# Reshaping a nanobody against a DUF2358 protein

The starting design is a nanobody that rests its three binding loops (CDR1 to CDR3) and part of its framework against a largely hydrophobic face of the target, a DUF2358 domain-containing protein from Cyanophyceae. All structures and binding outcomes here are computed, not measured.

Target: MDIDAVCDRIRQDYANFPADQSYELYAEDVYFRDPMNEFTGVDQYQEMIGFITRWFQQPRLVLHRLDKTSEQTFETHWTLSWITPLPWRPTVSVPGWTEYCLNDNGQVCSHIDSWHCSRWAVLGQVFGLGNQPHADQTPV

Starting nanobody: EVQLVESGGGLVQPGRSLTLSCAASGFTVSNYAMGWYRQAPGKQRELVAAILGRLDGYADSVKGRFTISRDNAKNSIYLQMNSLRPEDTALYYCAAKAIFGPEIYWGQGTQVTVSS

The predicted pose of the binder on its target:
Amino acid sequence: MDIDAVCDRIRQDYANFPADQSYELYAEDVYFRDPMNEFTGVDQYQEMIGFITRWFQQPRLVLHRLDKTSEQTFETHWTLSWITPLPWRPTVSVPGWTEYCLNDNGQVCSHIDSWHCSRWAVLGQVFGLGNQPHADQTPV
Amino acid sequence: EVQLVESGGGLVQPGRSLTLSCAASGFTVSNYAMGWYRQAPGKQRELVAAILGRLDGYADSVKGRFTISRDNAKNSIYLQMNSLRPEDTALYYCAAKAIFGPEIYWGQGTQVTVSS
Repeated sequence: MDIDAVCDRIRQDYANFPADQSYELYAEDVYFRDPMNEFTGVDQYQEMIGFITRWFQQPRLVLHRLDKTSEQTFETHWTLSWITPLPWRPTVSVPGWTEYCLNDNGQVCSHIDSWHCSRWAVLGQVFGLGNQPHADQTPV
Repeated sequence: EVQLVESGGGLVQPGRSLTLSCAASGFTVSNYAMGWYRQAPGKQRELVAAILGRLDGYADSVKGRFTISRDNAKNSIYLQMNSLRPEDTALYYCAAKAIFGPEIYWGQGTQVTVSS
């Protein structure tokens, strides 16, 4: 599949998140990394999405933009949020970006997440500290 | 039954180091967000270090001096405290936060006193 077609499918996947993800776009041995996880394999990626589907309260993934960065690479910029089960129900909000790389067969072979906020900002939100995310200016 | 048992507190001189330990039972530490809080006399309890998965982080007041770590084989977390200062004097608590439930579990606390 060419990169433009992959990008269109990925935009749709963000709109449907966590439902109806296009796992067939991924190489069987895709490399995944984010600040919390690192693994290889589309099956493990499916399990992670399934975990979010089952356990996160009101997960929301907002795509801000998608930019092609080369003939085989593109990146997305997004915010992921969900509600924590503390008595006052604070929202955890993580702004970030993902770097995608396609292999010679047009499959996603690398999926690397990075965050626009500090590790402490995320951990603090998990513990219920500082009810607002530190993204008071929108990355563009 | 969930328990968190802190140890390793004591009286130390400024500039010295101390390692706190927290042994967990009734749950697996790698499945929880784990943290160290402290409470000095007359002050509110504050989170100073936390670990979740391979993610760790620190409050500004301790960054560069304290290191949180996890030993899954011993089901324990640690706080390595270097270059201790009198303002680090506090009761230190281990905490475990369930990510997908309302539960937060606390240890009894271990006293750290930094004084000449």

Numbering runs sequentially along each chain, with no antibody scheme, and residues belong to the binder unless marked as the target's.

Ala33, Tyr37, Leu47, Ala50 and Lys97 surround target Phe127, while Leu52 and Leu55 meet target Met36. Phe100 lies against an aromatic patch. Arg54 and Asp56 form salt bridges with target Glu38 and Arg119, respectively. This design is the first running best.

## Leucine 55 to tryptophan, glycine 57 to leucine

Problem: Leu55 nestles among target Met36, Trp115, Arg119 and Leu123, while Gly57 grazes target Trp120 and Leu123. What does added bulk do?

Solution: Predicted binding is greatly reduced, and the running best stays. No reliable pose emerges, but either larger side chain may crowd the target helix.

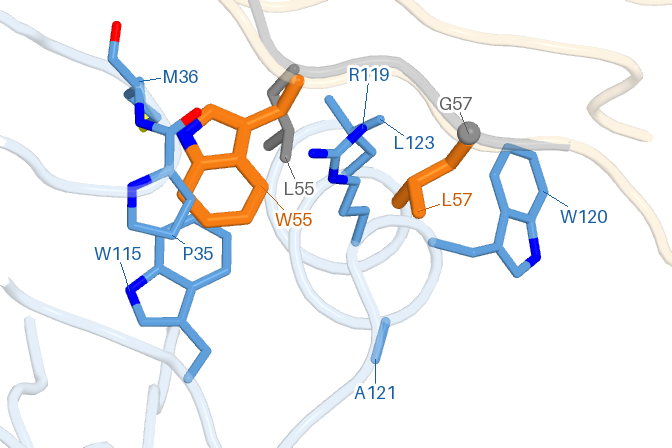
Leucine 55 to tryptophan and glycine 57 to leucine, overlaid on the earlier pose near target Met36 and Leu123, with old side chains gray, new ones orange and target residues blue. These views use one predicted model apiece and draw its polar contacts as dashes; the discussion ignores those that don't recur across predictions.

## Lysine 97 to valine, proline 102 to leucine

Problem: Lys97 lies against target Leu86 and Phe127, and Pro102 brushes target Pro85. Do branched hydrophobic residues suit these neighbors?

Solution: Predicted affinity decreases sharply, so both replacements are dropped. The variant cannot be placed with confidence. Valine may lack the reach of lysine's long hydrocarbon stem, though the two effects cannot be separated.

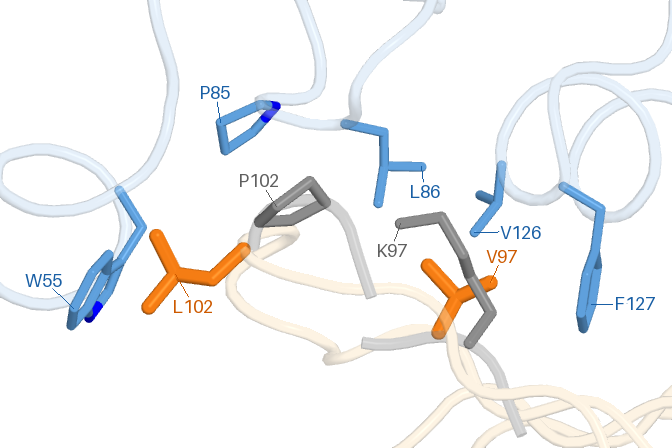
Lysine 97 to valine and proline 102 to leucine, with target Pro85, Leu86 and Phe127.

## Glycine 53 to tyrosine, isoleucine 99 to tryptophan

Problem: Gly53 makes no lasting contact, and Ile99 only skims target Pro85. How do two aromatic side chains fare?

Solution: The pair is computed to be favorable and enters the running best. Tyr53 meets target Met36, while Trp99 reaches target Met36, Phe51, Phe56 and Trp82. The broad rings probably bury more hydrophobic surface, though neither can be credited alone.

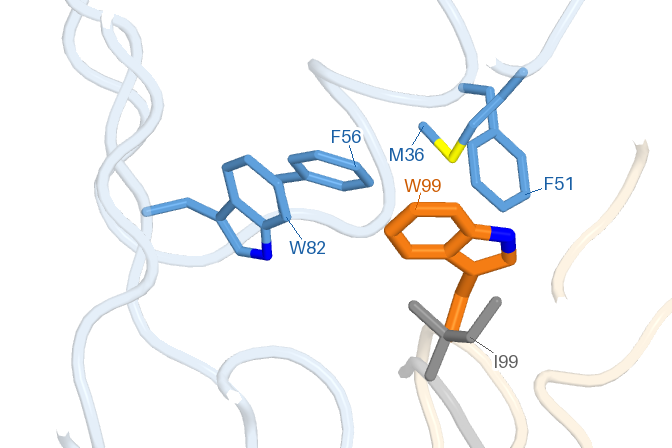
Isoleucine 99 to tryptophan, with target Met36, Phe51, Phe56 and Trp82.

## Leucine 52 to alanine

Problem: Leu52 is one of several residues covering target Met36. Can a methyl group do its job?

Solution: The replacement is predicted to impair binding severely, so leucine stays. No dependable pose is found. Shortening the side chain likely leaves a gap in the nonpolar packing around the methionine.

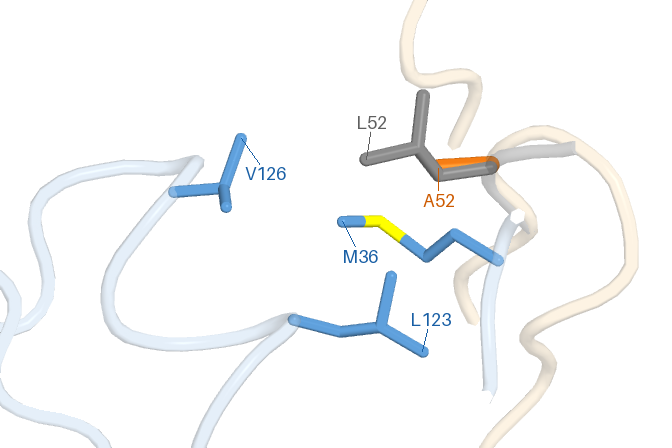
Leucine 52 to alanine, overlaid on the earlier pose beside target Met36, Leu123 and Val126.

## Proline 102 to alanine, isoleucine 104 to tyrosine

Problem: Pro102 lightly touches target Pro85, Leu86 and Pro87, and Ile104 leans on target Leu86. What follows from removing one ring and adding another?

Solution: Predicted affinity increases, and both replacements are carried forward. Tyr104 keeps target Leu86, rests on target Phe127 and hydrogen-bonds to that residue's backbone. Ala102 stays peripheral, and Trp99 gains target Val126. Tyrosine's combination of ring and hydroxyl is a plausible cause, although alanine may contribute.

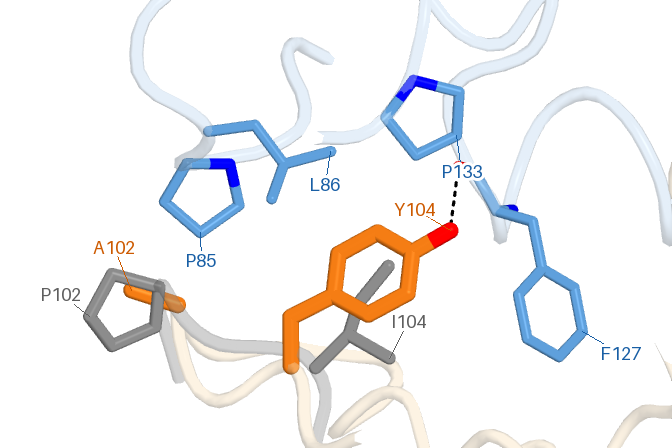
Isoleucine 104 to tyrosine and proline 102 to alanine, with target Pro85, Leu86 and Phe127.

## Phenylalanine 100 to leucine, tyrosine 105 to proline

Problem: Phe100 sits against target Phe51, Trp55 and Phe56, while Tyr105 has no consistent target partner. Must either be aromatic?

Solution: The variant is computed to be strongly unfavorable and is set aside. The pose shifts, leaving Leu100 just grazing target Gln57 and Pro85. Leu52 and Trp99 lose target Met36, and Arg54 loses its salt bridge. New contacts, including Asn31 on target Trp55, apparently fail to compensate. Leucine may fit the aromatic patch poorly, or proline may distort the loop's base.

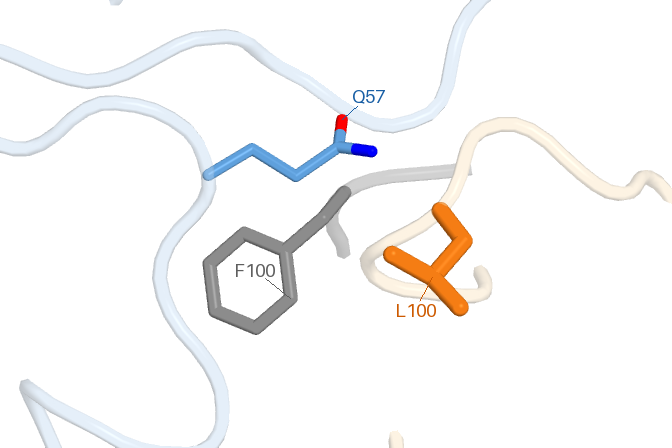
Phenylalanine 100 to leucine near target Gln57, with the old binder overlaid on the new pose.

## Methionine 34 to isoleucine, leucine 55 to glutamate

Problem: Met34 scarcely reaches target Phe127, and Leu55's partners include target Met36, Trp115 and Arg119. How does an acid fare near that arginine?

Solution: Predicted binding is much reduced, and neither replacement is kept. The pose is uncertain. Burying a carboxylate among nonpolar groups could cost more than a salt bridge repays, and Ile34 may also disturb the nanobody's core.

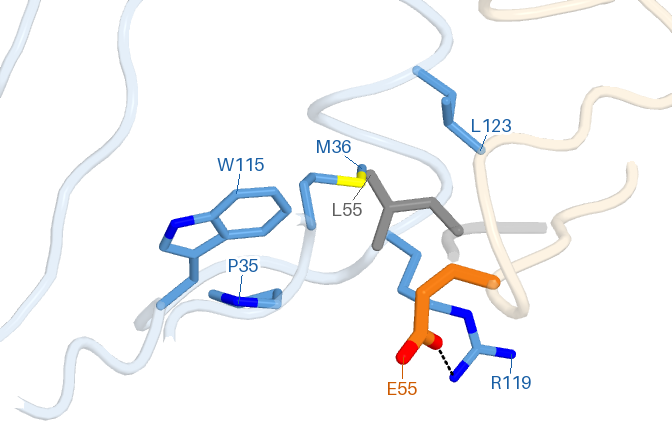
Leucine 55 to glutamate, with target Met36, Trp115, Arg119 and Leu123.

## Alanine 102 to proline, tyrosine 104 to proline

Problem: Ala102 brushes target Pro85 and Leu86, while Tyr104 engages target Leu86 and Phe127. What does stiffening CDR3 do?

Solution: Predicted affinity decreases steeply, leaving the running best in place. No convincing pose results. Since earlier designs accommodate Pro102, suspicion falls on Pro104, which removes tyrosine's ring and hydroxyl and constrains the backbone.

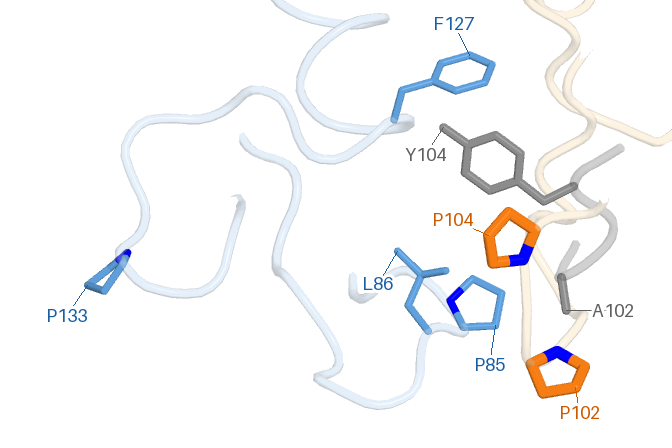
Tyrosine 104 to proline and alanine 102 to proline, with target Pro85, Leu86 and Phe127.

## Alanine 33 to glycine

Problem: Ala33 presses against target Phe127. Does a single methyl group matter?

Solution: Predicted binding is reduced, so alanine stays. Gly33 hardly reaches target Phe127, and Tyr37 also loses its packing there. The methyl probably helps seat the target's ring among its neighbors.

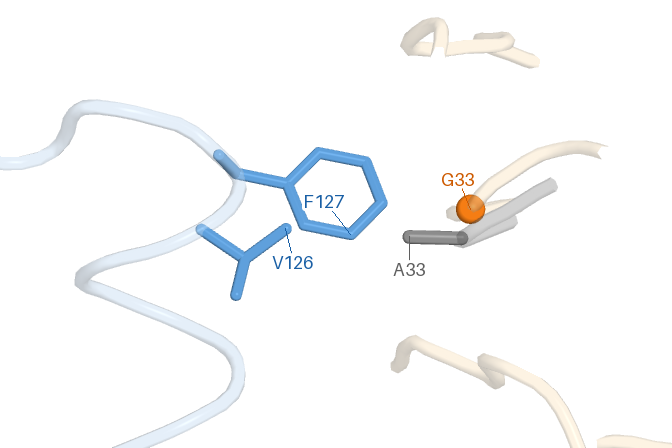
Alanine 33 to glycine, with target Val126 and Phe127.

## Glycine 101 to tryptophan

Problem: Gly101 makes glancing contact with target Pro85. Can CDR3 use another large ring?

Solution: The replacement is computed to be highly unfavorable and is discarded. With no trustworthy pose, the cause is unclear. The loop may lack room here, or need a backbone turn that glycine adopts more easily.

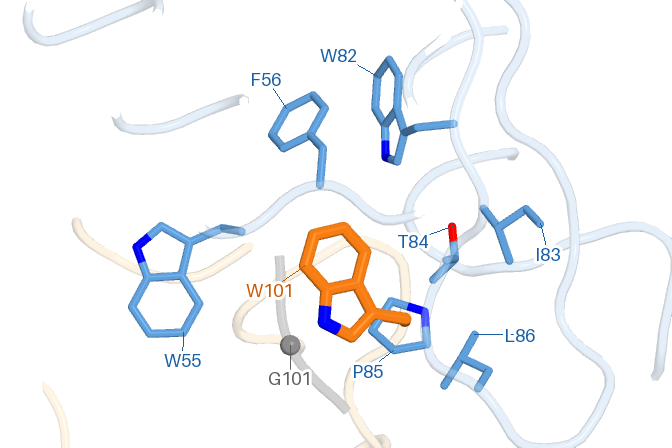
Glycine 101 to tryptophan, overlaid on the earlier pose near target Trp55, Trp82 and Pro85.

## Aspartate 56 to threonine

Problem: In the running best, Asp56 only skims target Arg119 and Leu123. What happens without its charge?

Solution: Predicted binding is essentially unchanged, and the running best keeps aspartate. Thr56 makes the same light contacts, while Arg45 picks up target Thr138. The charge appears to contribute little at this stage.

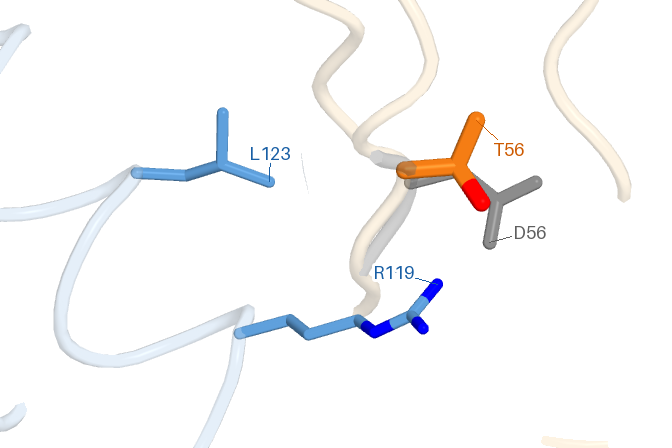
Aspartate 56 to threonine, with target Arg119 and Leu123.

## Tyrosine 58 to serine, glycine 101 to serine

Problem: Tyr58 grazes target Trp120, as Gly101 does target Pro85. How does a small polar residue serve at each?

Solution: Predicted binding is about unchanged, so neither serine is adopted. Both light contacts persist, and Arg54 adds a backbone hydrogen bond with target Met36 and packing against target Glu38. Position 101 thus accepts serine here, suggesting that tryptophan's difficulty is mainly size.

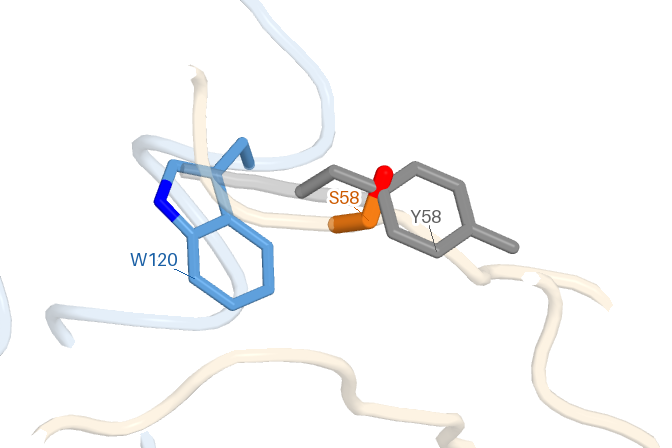
Tyrosine 58 to serine, with target Trp120.

## Alanine 98 to leucine

Problem: Ala98 has no persistent contact with the target. What does a longer side chain do here?

Solution: The replacement is predicted to improve binding and joins the running best. Leu98 also makes no lasting target contact. Ala102 settles onto target Pro85, while Leu52 and Trp99 lose target Val126. These shifts do not clearly explain the gain; leucine may support CDR3's shape from within.

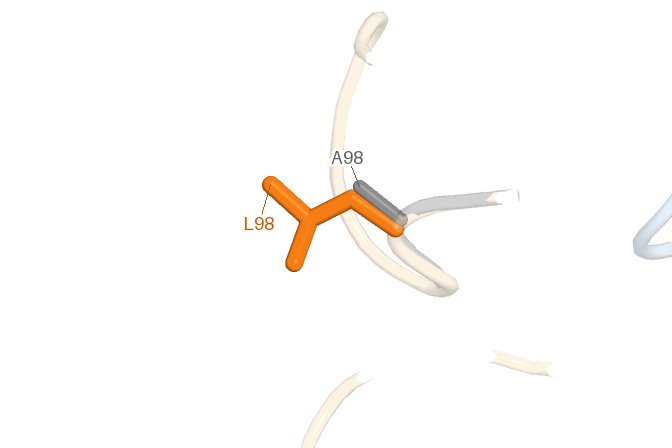
Alanine 98 to leucine, with no target residue near enough to draw.

## Leucine 55 to valine, tyrosine 58 to aspartate

Problem: Leu55 contacts target Pro35, Met36, Trp115, Arg119 and Leu123, and Tyr58 brushes target Trp120. Do a shorter hydrophobic residue and an acid fit?

Solution: Predicted affinity decreases greatly, and the pair is dropped. No clear pose emerges. Valine may underfill the site, or aspartate may sit poorly beside the target's tryptophan. All three replacements of Leu55 are consistent with a need for its shape and nonpolar character, but none is tested alone.

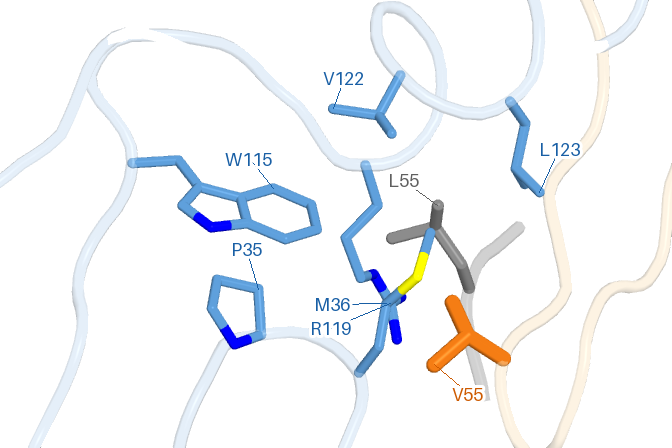
Leucine 55 to valine, with target Pro35, Met36, Trp115 and Leu123.

## Glycine 35 to aspartate

Problem: Gly35 lies just within reach of target Phe127. Is there a place for a carboxylate here?

Solution: The replacement is predicted to impair binding heavily, so glycine remains. The pose is unresolved, but aspartate probably pushes both bulk and charge into the space that receives the target's ring.

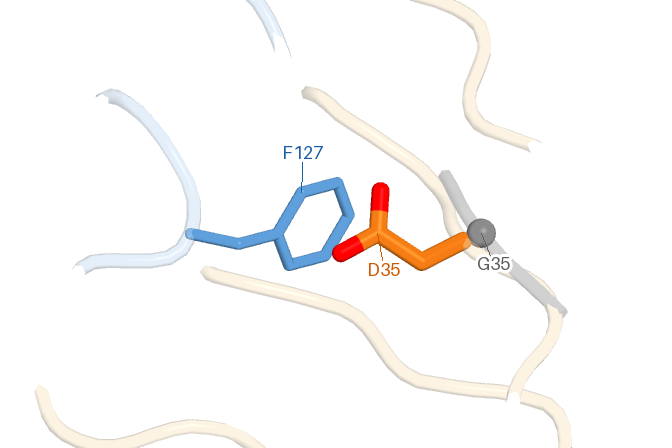
Glycine 35 to aspartate, overlaid on the earlier pose beside target Phe127.

## Tyrosine 53 to glycine, tyrosine 104 to isoleucine

Problem: Tyr53 covers target Met36, and Tyr104 holds target Leu86 and Phe127. With Leu98 and Trp99 present, how do the original residues perform?

Solution: Predicted binding is sharply reduced, and both tyrosines stay. Gly53 loses the methionine, Ile104 makes only faint contacts without the hydrogen bond, and Ala102 loosens from target Pro85. At least one tyrosine therefore appears important.

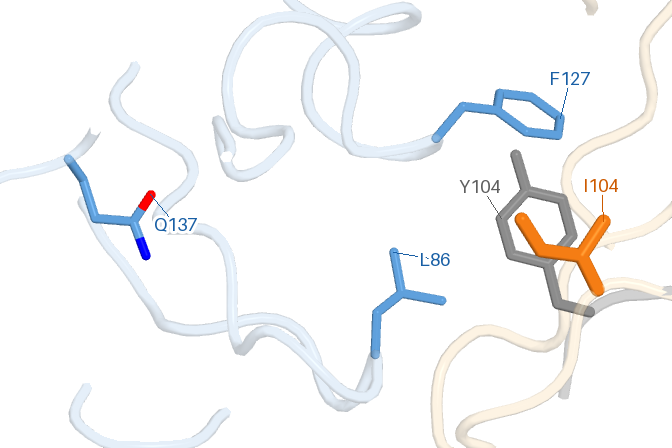
Tyrosine 104 to isoleucine, with target Leu86, Phe127 and Gln137.

## Leucine 52 to aspartate, phenylalanine 100 to methionine

Problem: Leu52 rests on target Met36, and Phe100 on target Phe51, Trp55 and Phe56. What do an acid and a flexible nonpolar chain offer?

Solution: The variant is computed to be very unfavorable and is not kept. It has no reliable pose. Like alanine before it, Asp52 probably gives up hydrophobic packing, while Met100 may miss the flat face of a ring.

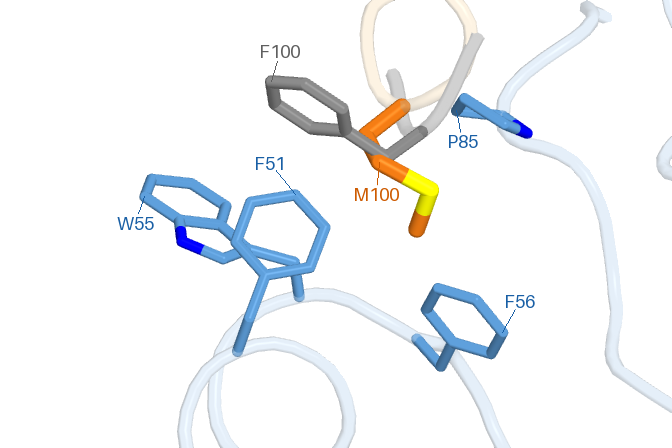
Phenylalanine 100 to methionine, with target Phe51, Trp55 and Phe56.

## The resulting design and what the target wants

The overall best design: EVQLVESGGGLVQPGRSLTLSCAASGFTVSNYAMGWYRQAPGKQRELVAAILYRLDGYADSVKGRFTISRDNAKNSIYLQMNSLRPEDTALYYCAAKLWFGAEYYWGQGTQVTVSS

It carries glycine 53 to tyrosine, alanine 98 to leucine, isoleucine 99 to tryptophan, proline 102 to alanine and isoleucine 104 to tyrosine. Predicted binding is greatly improved over the start, and the interface is modelled with confidence.

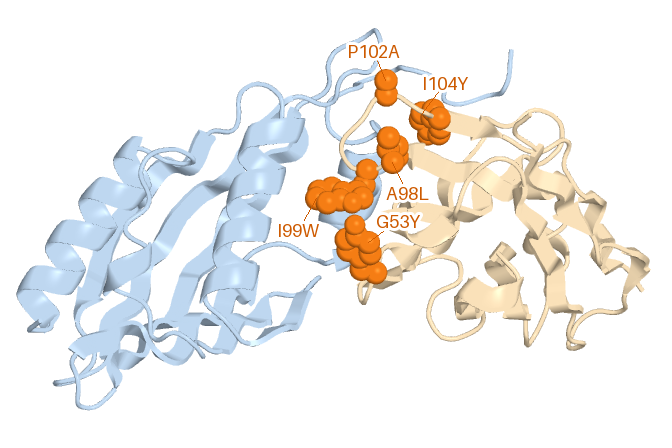
The final complex, with the target pale blue, the binder pale orange and side chains that differ from the start as orange spheres.

The predictions favor close hydrophobic packing in three places. Around target Phe127, they favor small Ala33 and Gly35, bordered by Tyr37, Leu47, Ala50, long Lys97 and hydrogen-bonding Tyr104. Around target Met36, they favor leucines at 52 and 55 alongside Tyr53, with Arg54 pairing with target Glu38 nearby. Against target Phe51, Trp55, Phe56 and Trp82, they favor aromatic rings at 99 and 100, with Leu98 apparently helping indirectly.

Positions 56, 58 and 101 tolerate the small, neutral polar residues tried. The predictions argue against trimming 33 or 52, an acid at 35 and bulk at 101. On the weaker evidence of paired replacements, they also discourage acids at 52 or 55, resizing 55, shortening 97, removing the ring at 100 and placing proline at 104 or 105.